# Fitting a nanobody to a DUF7768 domain

The surface this nanobody covers on its target, a DUF7768 domain-containing protein, is mostly helical, with help from neighbouring strands and loops. Aromatic and aliphatic side chains make up much of it, interspersed with lysines. Every structure and outcome described here is computed, and none is measured.

Target sequence: MKLVYTAISKKLFYFKMHISKFVLEKDCIPLNPYMLWEYFMLDTIERDKIREANNTLVEKADELWVFGEVSDGVLAEIKLAKERQKPIKYFAVVDSKEIKEISKDEIEFEKELENTSKDEL

Starting nanobody: QVQLVESGGGLVQAGGSLRLSCAASGFTSDLYAMAWFRRAPGKEREFVAAIVIVVDATFYTDSVKGRFTISRDHAKNTVSLQMNSLRPEDTAVYYCATVGLVSGSSYWGQGTRVTVSA

Folding the sequences together gives this model.
């Protein structure tokens, strides 16, 4: 089974288990940072260490799947996946229930990235 | 019912070694990750080590890197923590914790005491 890193918008934190289930239903294994770190770490580790651990998971994954709006953190993970030549897929959550694959041209950036080109995707 | 049982704690002199084990039972699905935490007297619980089972990736807090090794037995859902070059500062109750692949629920053991004397 392929290993899939789930790059998830923080606005979708409450859907983290739904996203992991979606990946499993596609016959892939989710590497989901919200599932792994939120319950284990309990604020005992610095944010930079968590980012380093997430980058390790991106490098070990076969693919990167993006869910929801792209933040600066998610964009950094996308750039790493591109550098490592990993396939990237984009998904939207529709009506707080359905996960639908979309094109990179349909992806939305969070407001702080309003000047970012989709060529960076 | 889900159960985590830690073992291997005890009293050891500084520079010595201990091996902790955590046996997991009662799970209906494969485990996602297993971890060790510790709580020293008068302090908050802190992360020690974790293994992300699906990729065999290991992670350590800085103070134990090079001294502690987390490992697992895939067939038995058991995780071990080999603790070498122990220091008095490692004195704590050590807890095993798990996260299920699908449920996302975390489970904790009752803890095993480790005392490192000078």

Residues are numbered sequentially along each chain, and CDR1, CDR2 and CDR3 are the nanobody's binding loops. Each mutant is built on the current lead, the best design so far, and compared with it. Target residues are labelled as such; all others belong to the nanobody.

## A to L at position 33, F to W at 59, S to R at 103

This mutant ties with the start, which remains the lead. In CDR1, A33 touches target F40, while leucine also reaches target L36 and W37. In CDR2, W59 adds target L57 to phenylalanine's contacts. CDR3 position 103 only grazes target M17 either way. The extra packing brings no net benefit.

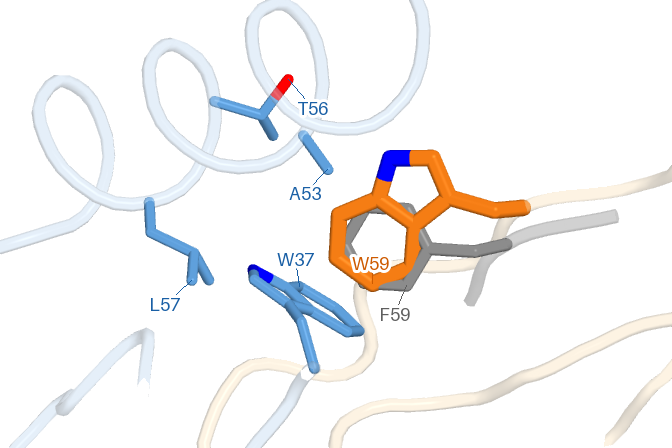
F to W at position 59 beside target W37, A53, T56 and L57, with the old side chain gray, the new orange and the target's residues blue. Here and below, any dashes link polar atoms that lie close in one sampled model; the text follows the consensus of the predictions, so the two can differ.

## A to Y at position 33

The score is again level, so alanine stays. Tyrosine spans target L36, W37 and F40, but A35 loses target F40 and V52 trades target L36 for W37. Gains and losses may cancel.

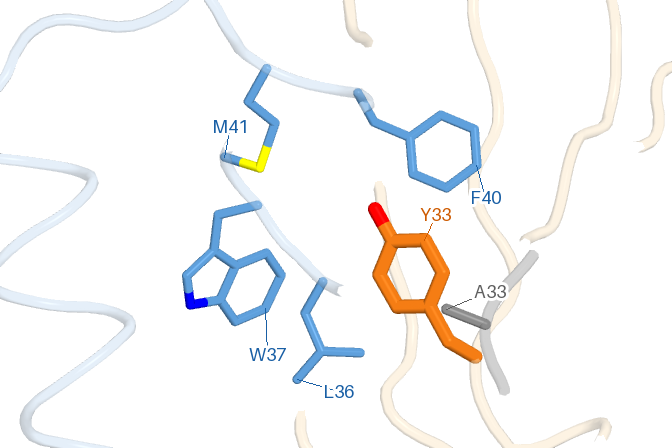
A to Y at position 33, with target L36, W37 and F40.

## V to M at position 99, S to F at 103

The pair is inferior by the score. In the lead's CDR3, V99 rests against target Y39 and F40, and S103 skims target M17. Either larger replacement might crowd the interface, but the mutant cannot be placed reliably.

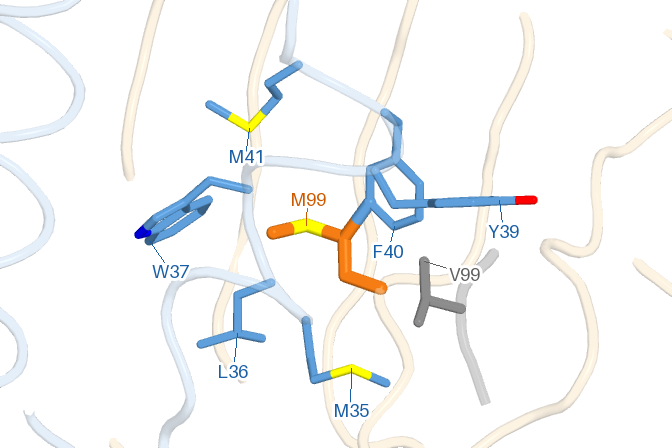
V to M at position 99, near target M35, Y39 and F40.

## G to M at position 104, S to Y at 106

This mutant is superior by the score and becomes the current lead. Glycine only brushes the target, whereas the flexible methionine lies against target S20, K21 and M35. Position 106 exchanges serine's contact with target Y39 for a hydrogen bond to the backbone of target M35, and framework W108 picks up target Y39. Longer side chains seem to help CDR3 reach the helices, though this mutant cannot separate their contributions.

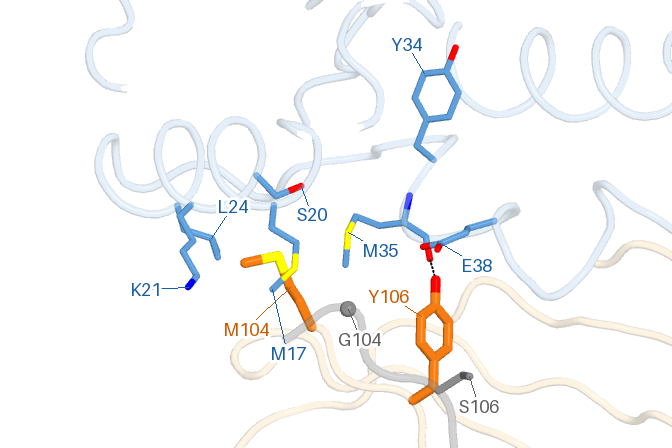
G to M at position 104 and S to Y at 106, with target S20, K21, M35 and E38.

## V to I at position 55, F to Y at 59, L to D at 101

By the score, this combination is far inferior, and its binding geometry is uncertain. The lead's V55 meets target L3, L31 and K60, while F59 covers target W37, A53 and T56. L101 lies near target L24 and I29, unpromising neighbours for a charged aspartate, although either CDR2 mutation could share the blame.

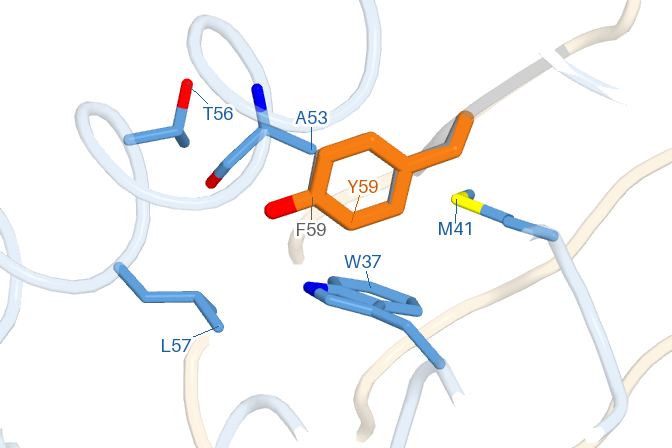
F to Y at position 59, overlaid on the lead's pose beside target W37, A53 and T56.

## A to F at position 35, V to Q at 55, F to Y at 59

The result is far inferior by the score, with no dependable model of the complex. A bulky ring replaces the small A35 next to target F40, and both CDR2 mutations bring polar groups to largely nonpolar contacts. Crowding and the cost of shedding water are both plausible causes.

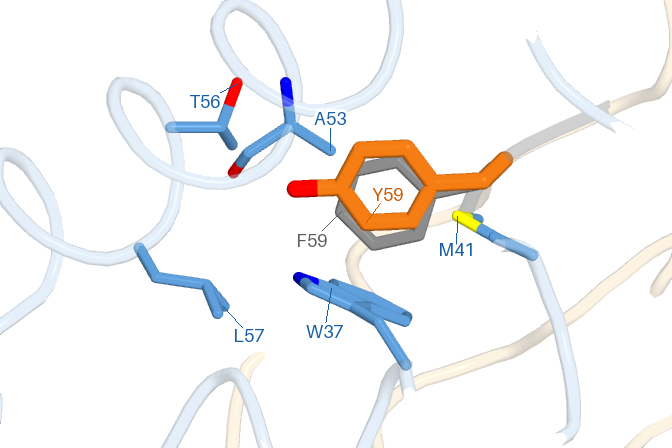
F to Y at position 59, superimposed on the lead near target W37, M41 and L57.

## Y to H at position 32, A to D at 97, L to V at 101

This mutant also scores as far inferior. In the lead, Y32 of CDR1 hydrogen-bonds to the backbone of target P30 and N32, which the shorter histidine may not reach. Aspartate adds charge near target F40, and valine shortens the side chain facing target L24 and I29. Without a trustworthy structure, the cause stays open.

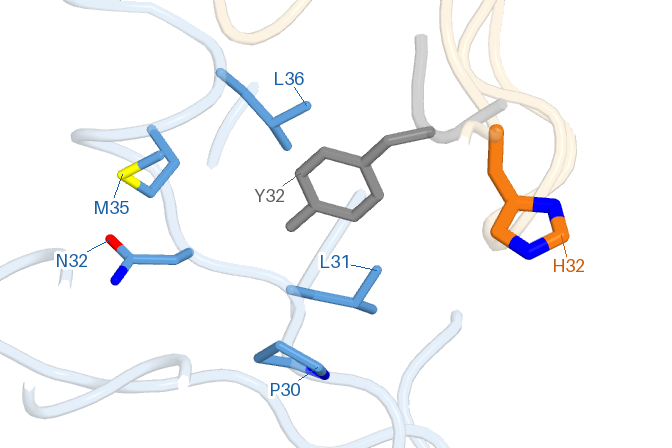
Y to H at position 32, laid onto the lead's pose with target P30, N32 and L36.

## I to A at position 53, M to G at 104, Y to D at 106

Together these mutations are far inferior by the score and leave the placement unresolved. I53 has no consistent target contact, though it could support CDR2. The more obvious suspects are the removal of M104 from target S20, K21 and M35, and of the tyrosine that bonds to the target backbone.

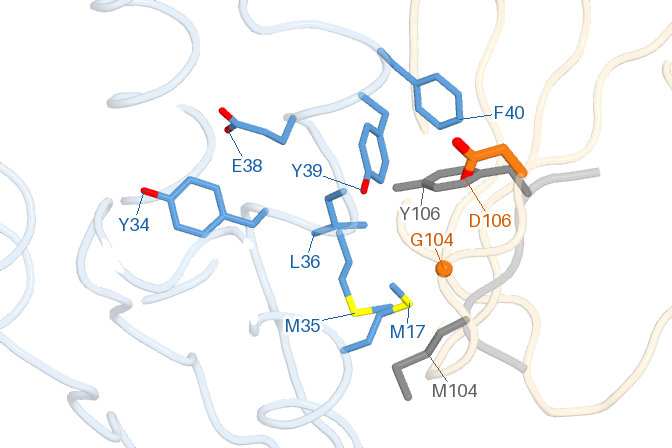
M to G at position 104 and Y to D at 106, with target M17, M35 and E38.

## L to V at position 101

On its own, valine is inferior by the score. Leucine lightly touches target L24 and I29, while valine retains only the first. Even at this light contact, the reach of one more carbon appears to matter.

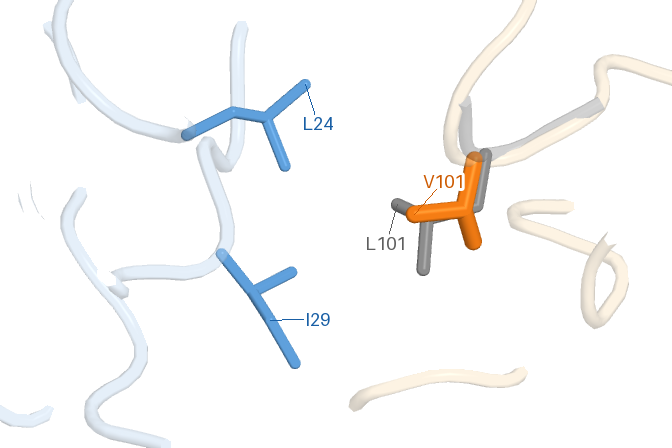
L to V at position 101, facing target L24 and I29.

## V to Y at position 55, M to Y at 104

The double tyrosine mutant is far inferior by the score and has no convincing predicted arrangement. Compact V55 fits against target L3, L31 and K60, and M104 can bend along target S20, K21 and M35. A broad, rigid ring may be too much for either site.

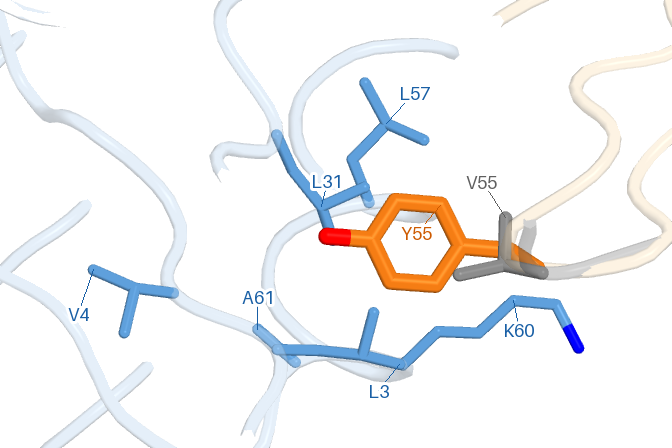
V to Y at position 55, overlaid on the lead beside target L3, L31 and K60.

## Y to F at position 32, A to D at 57, F to V at 59

This mutant is inferior by the score, and it docks differently. F32 lacks the hydroxyl suited to bonding with target P30 and N32, and now meets target K10 and F13. Position 57 leaves target K60 for salt bridges with target K11 and K111, while position 59 loses target W37, A53 and T56. The new charge pairs apparently do not make up for the original site.

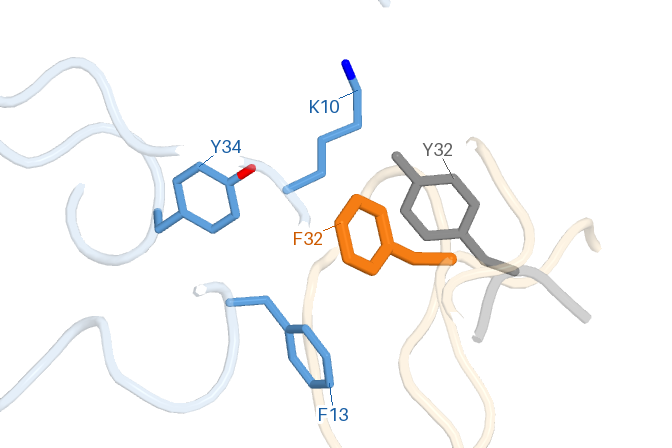
Y to F at position 32 near target K10, F13 and Y34, with the old binder laid onto the new pose.

## V to F at position 54

Phenylalanine is superior by the score and joins the current lead. Both side chains contact target I29, on a strand, and the larger one may cover it better. The contacts alone do not explain the gain, since V55 loses target L3 and W108 loses target Y39.

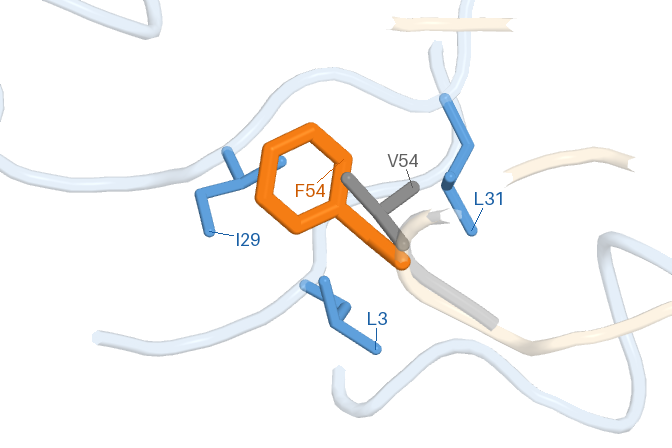
V to F at position 54, with target L3, I29 and L31.

## L to E at position 101

This single mutation is far inferior by the score. In the current lead, L101 nestles against target L24 and P30, whose side chains offer a carboxylate no partner. The mutant cannot be positioned with confidence, but a need for a sizeable nonpolar residue would fit the valine and aspartate results too.

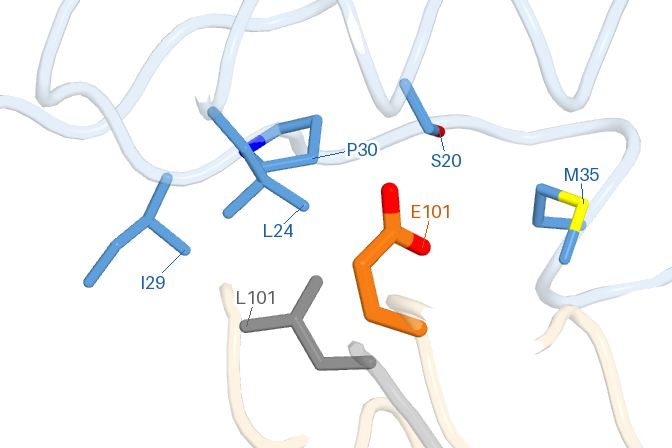
L to E at position 101, placed on the lead's pose near target L24, I29 and P30.

## V to Q at position 55, V to M at 99, M to Y at 104

The score marks this trio as far inferior, and no clear binding mode emerges. It alters V55 against target L31 and K60, V99 near target M35 and F40, and M104 along the target helices. Each replacement is larger and has appeared in another inferior mutant, but none is tested alone.

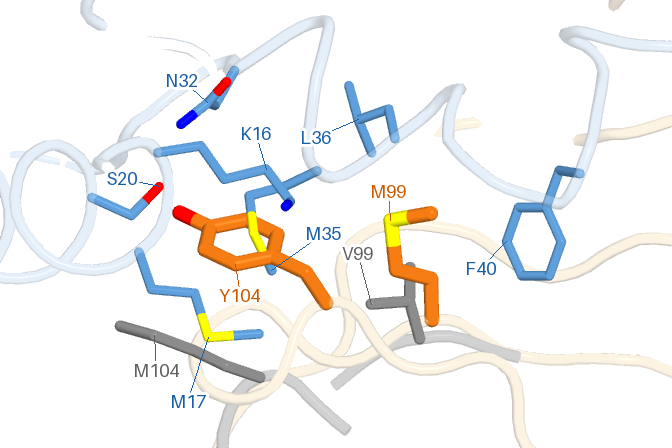
M to Y at position 104 and V to M at 99, overlaid on the lead with target M17, S20, M35 and F40.

## Y to S at position 106

Returning to serine is far inferior by the score. The lead's tyrosine hydrogen-bonds to target E38 and the backbone of target M35, and leans on target M35 and F40. Serine contacts only target Y39. Although A35 regains target F40, M104 loses target S20 and K21, suggesting that tyrosine also holds the surrounding loop in place.

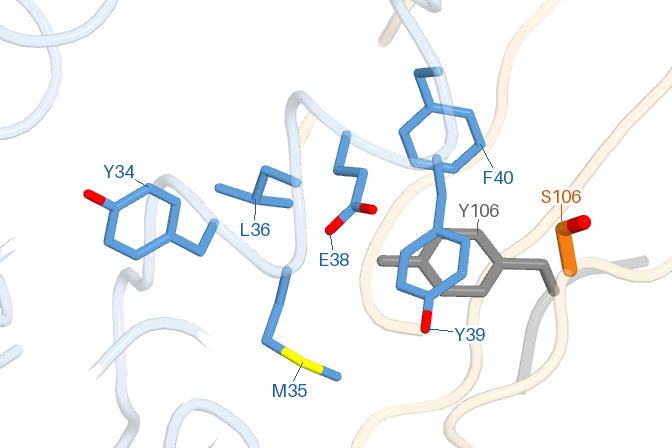
Y to S at position 106, with target M35, E38, Y39 and F40.

## A to V at position 57, M to D at 104, Y to S at 106

This mutant is likewise far inferior by the score. Valine adds target T56 to alanine's contact with target K60, but F59 loses that threonine. D104 keeps target M17 while giving up target S20, K21 and M35, and S106 merely grazes target Y39. Serine alone causes a large drop, so aspartate's own cost is unclear.

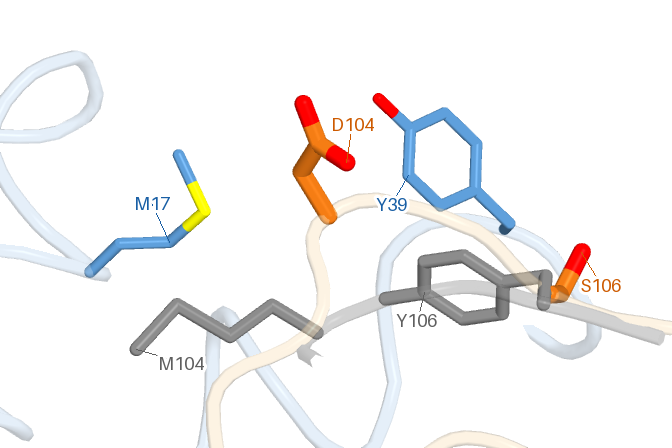
M to D at position 104 and Y to S at 106 near target M17 and Y39, with the old binder laid onto the new pose.

## V to W at position 55, Y to I at 106

These two mutations are far inferior by the score, with no reliable docking. Tryptophan may overfill valine's place beside target L31 and K60. Isoleucine is hydrophobic, but its side chain cannot reproduce tyrosine's hydrogen bonds to target M35 and E38.

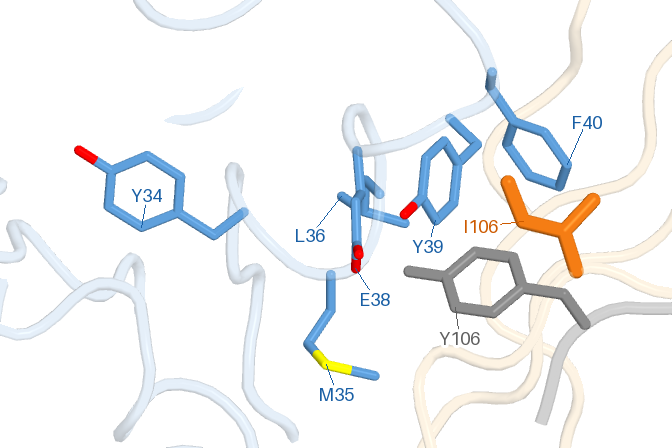
Y to I at position 106, superimposed on the lead beside target M35, E38 and F40.

## A to L at position 33, F to I at 54, V to R at 102

This mutant is superior by the score, and all three mutations are kept. L33 firms up alanine's faint contact with target L36, and I54 reaches target L3 as well as I29. R102 brushes target M1 and L24, where valine has no stable contact. Meanwhile, F37 and Y106 lose target F40, and F47 loses target M41. Better aliphatic packing may explain the gain, but no single mutation can claim it.

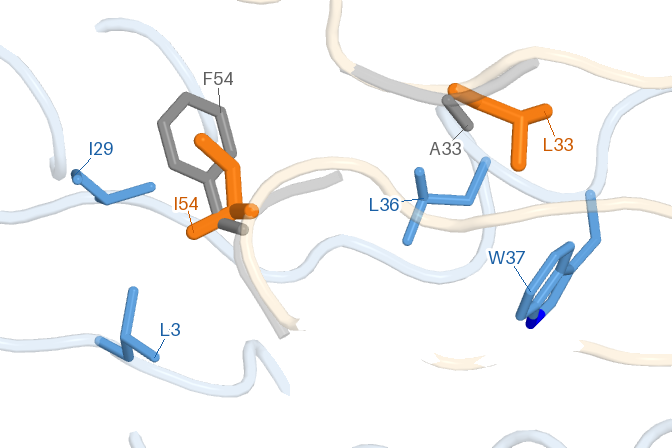
F to I at position 54 and A to L at 33, with target L3, I29, L36 and W37.

## What this target wants from a binder

That last mutant is the best overall, far superior to the start by the score, with a confidently predicted interface. It carries L33, I54, R102, M104 and Y106.

Final nanobody: QVQLVESGGGLVQAGGSLRLSCAASGFTSDLYLMAWFRRAPGKEREFVAAIVIIVDATFYTDSVKGRFTISRDHAKNTVSLQMNSLRPEDTAVYYCATVGLRSMSYYWGQGTRVTVSA

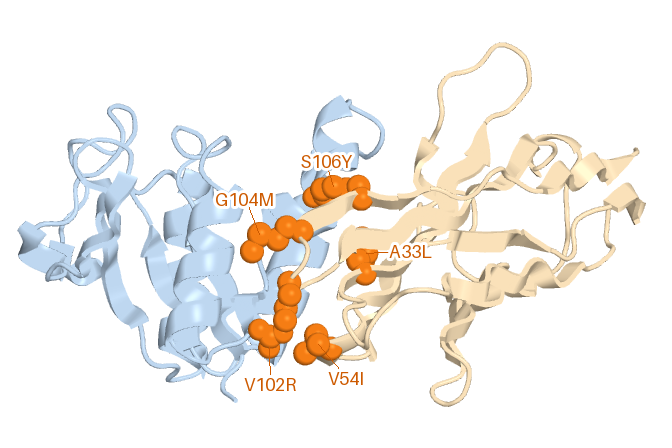
The final complex, with the target pale blue, the nanobody pale orange and side chains that differ from the start as orange spheres.

The predictions favor broad hydrophobic coverage, fixed by tyrosines that reach the target backbone. The clearest evidence is in CDR3: tyrosine at 106 for target M35 and E38, and leucine at 101 for target L24, I29 and P30. Flexible M104 along the helices and Y32 bonding to target P30 and N32 also look valuable, though they are only changed alongside other positions.

In CDR2, the favored pattern is a hydrophobic residue larger than valine at 54, compact residues at 55 and 57, and phenylalanine at 59 against target W37. The framework completes the modelled interface, with F37, F47 and W108 around target Y39 and F40, and a salt bridge from D62 to target K49.

The predictions argue against shortening 101 or making it acidic, and against removing the tyrosine at 106. More tentatively, they disfavor bulky or polar residues at 55, methionine at 99 and a ring at 104. Extra contacts alone are not enough, as tyrosine at 33 shows.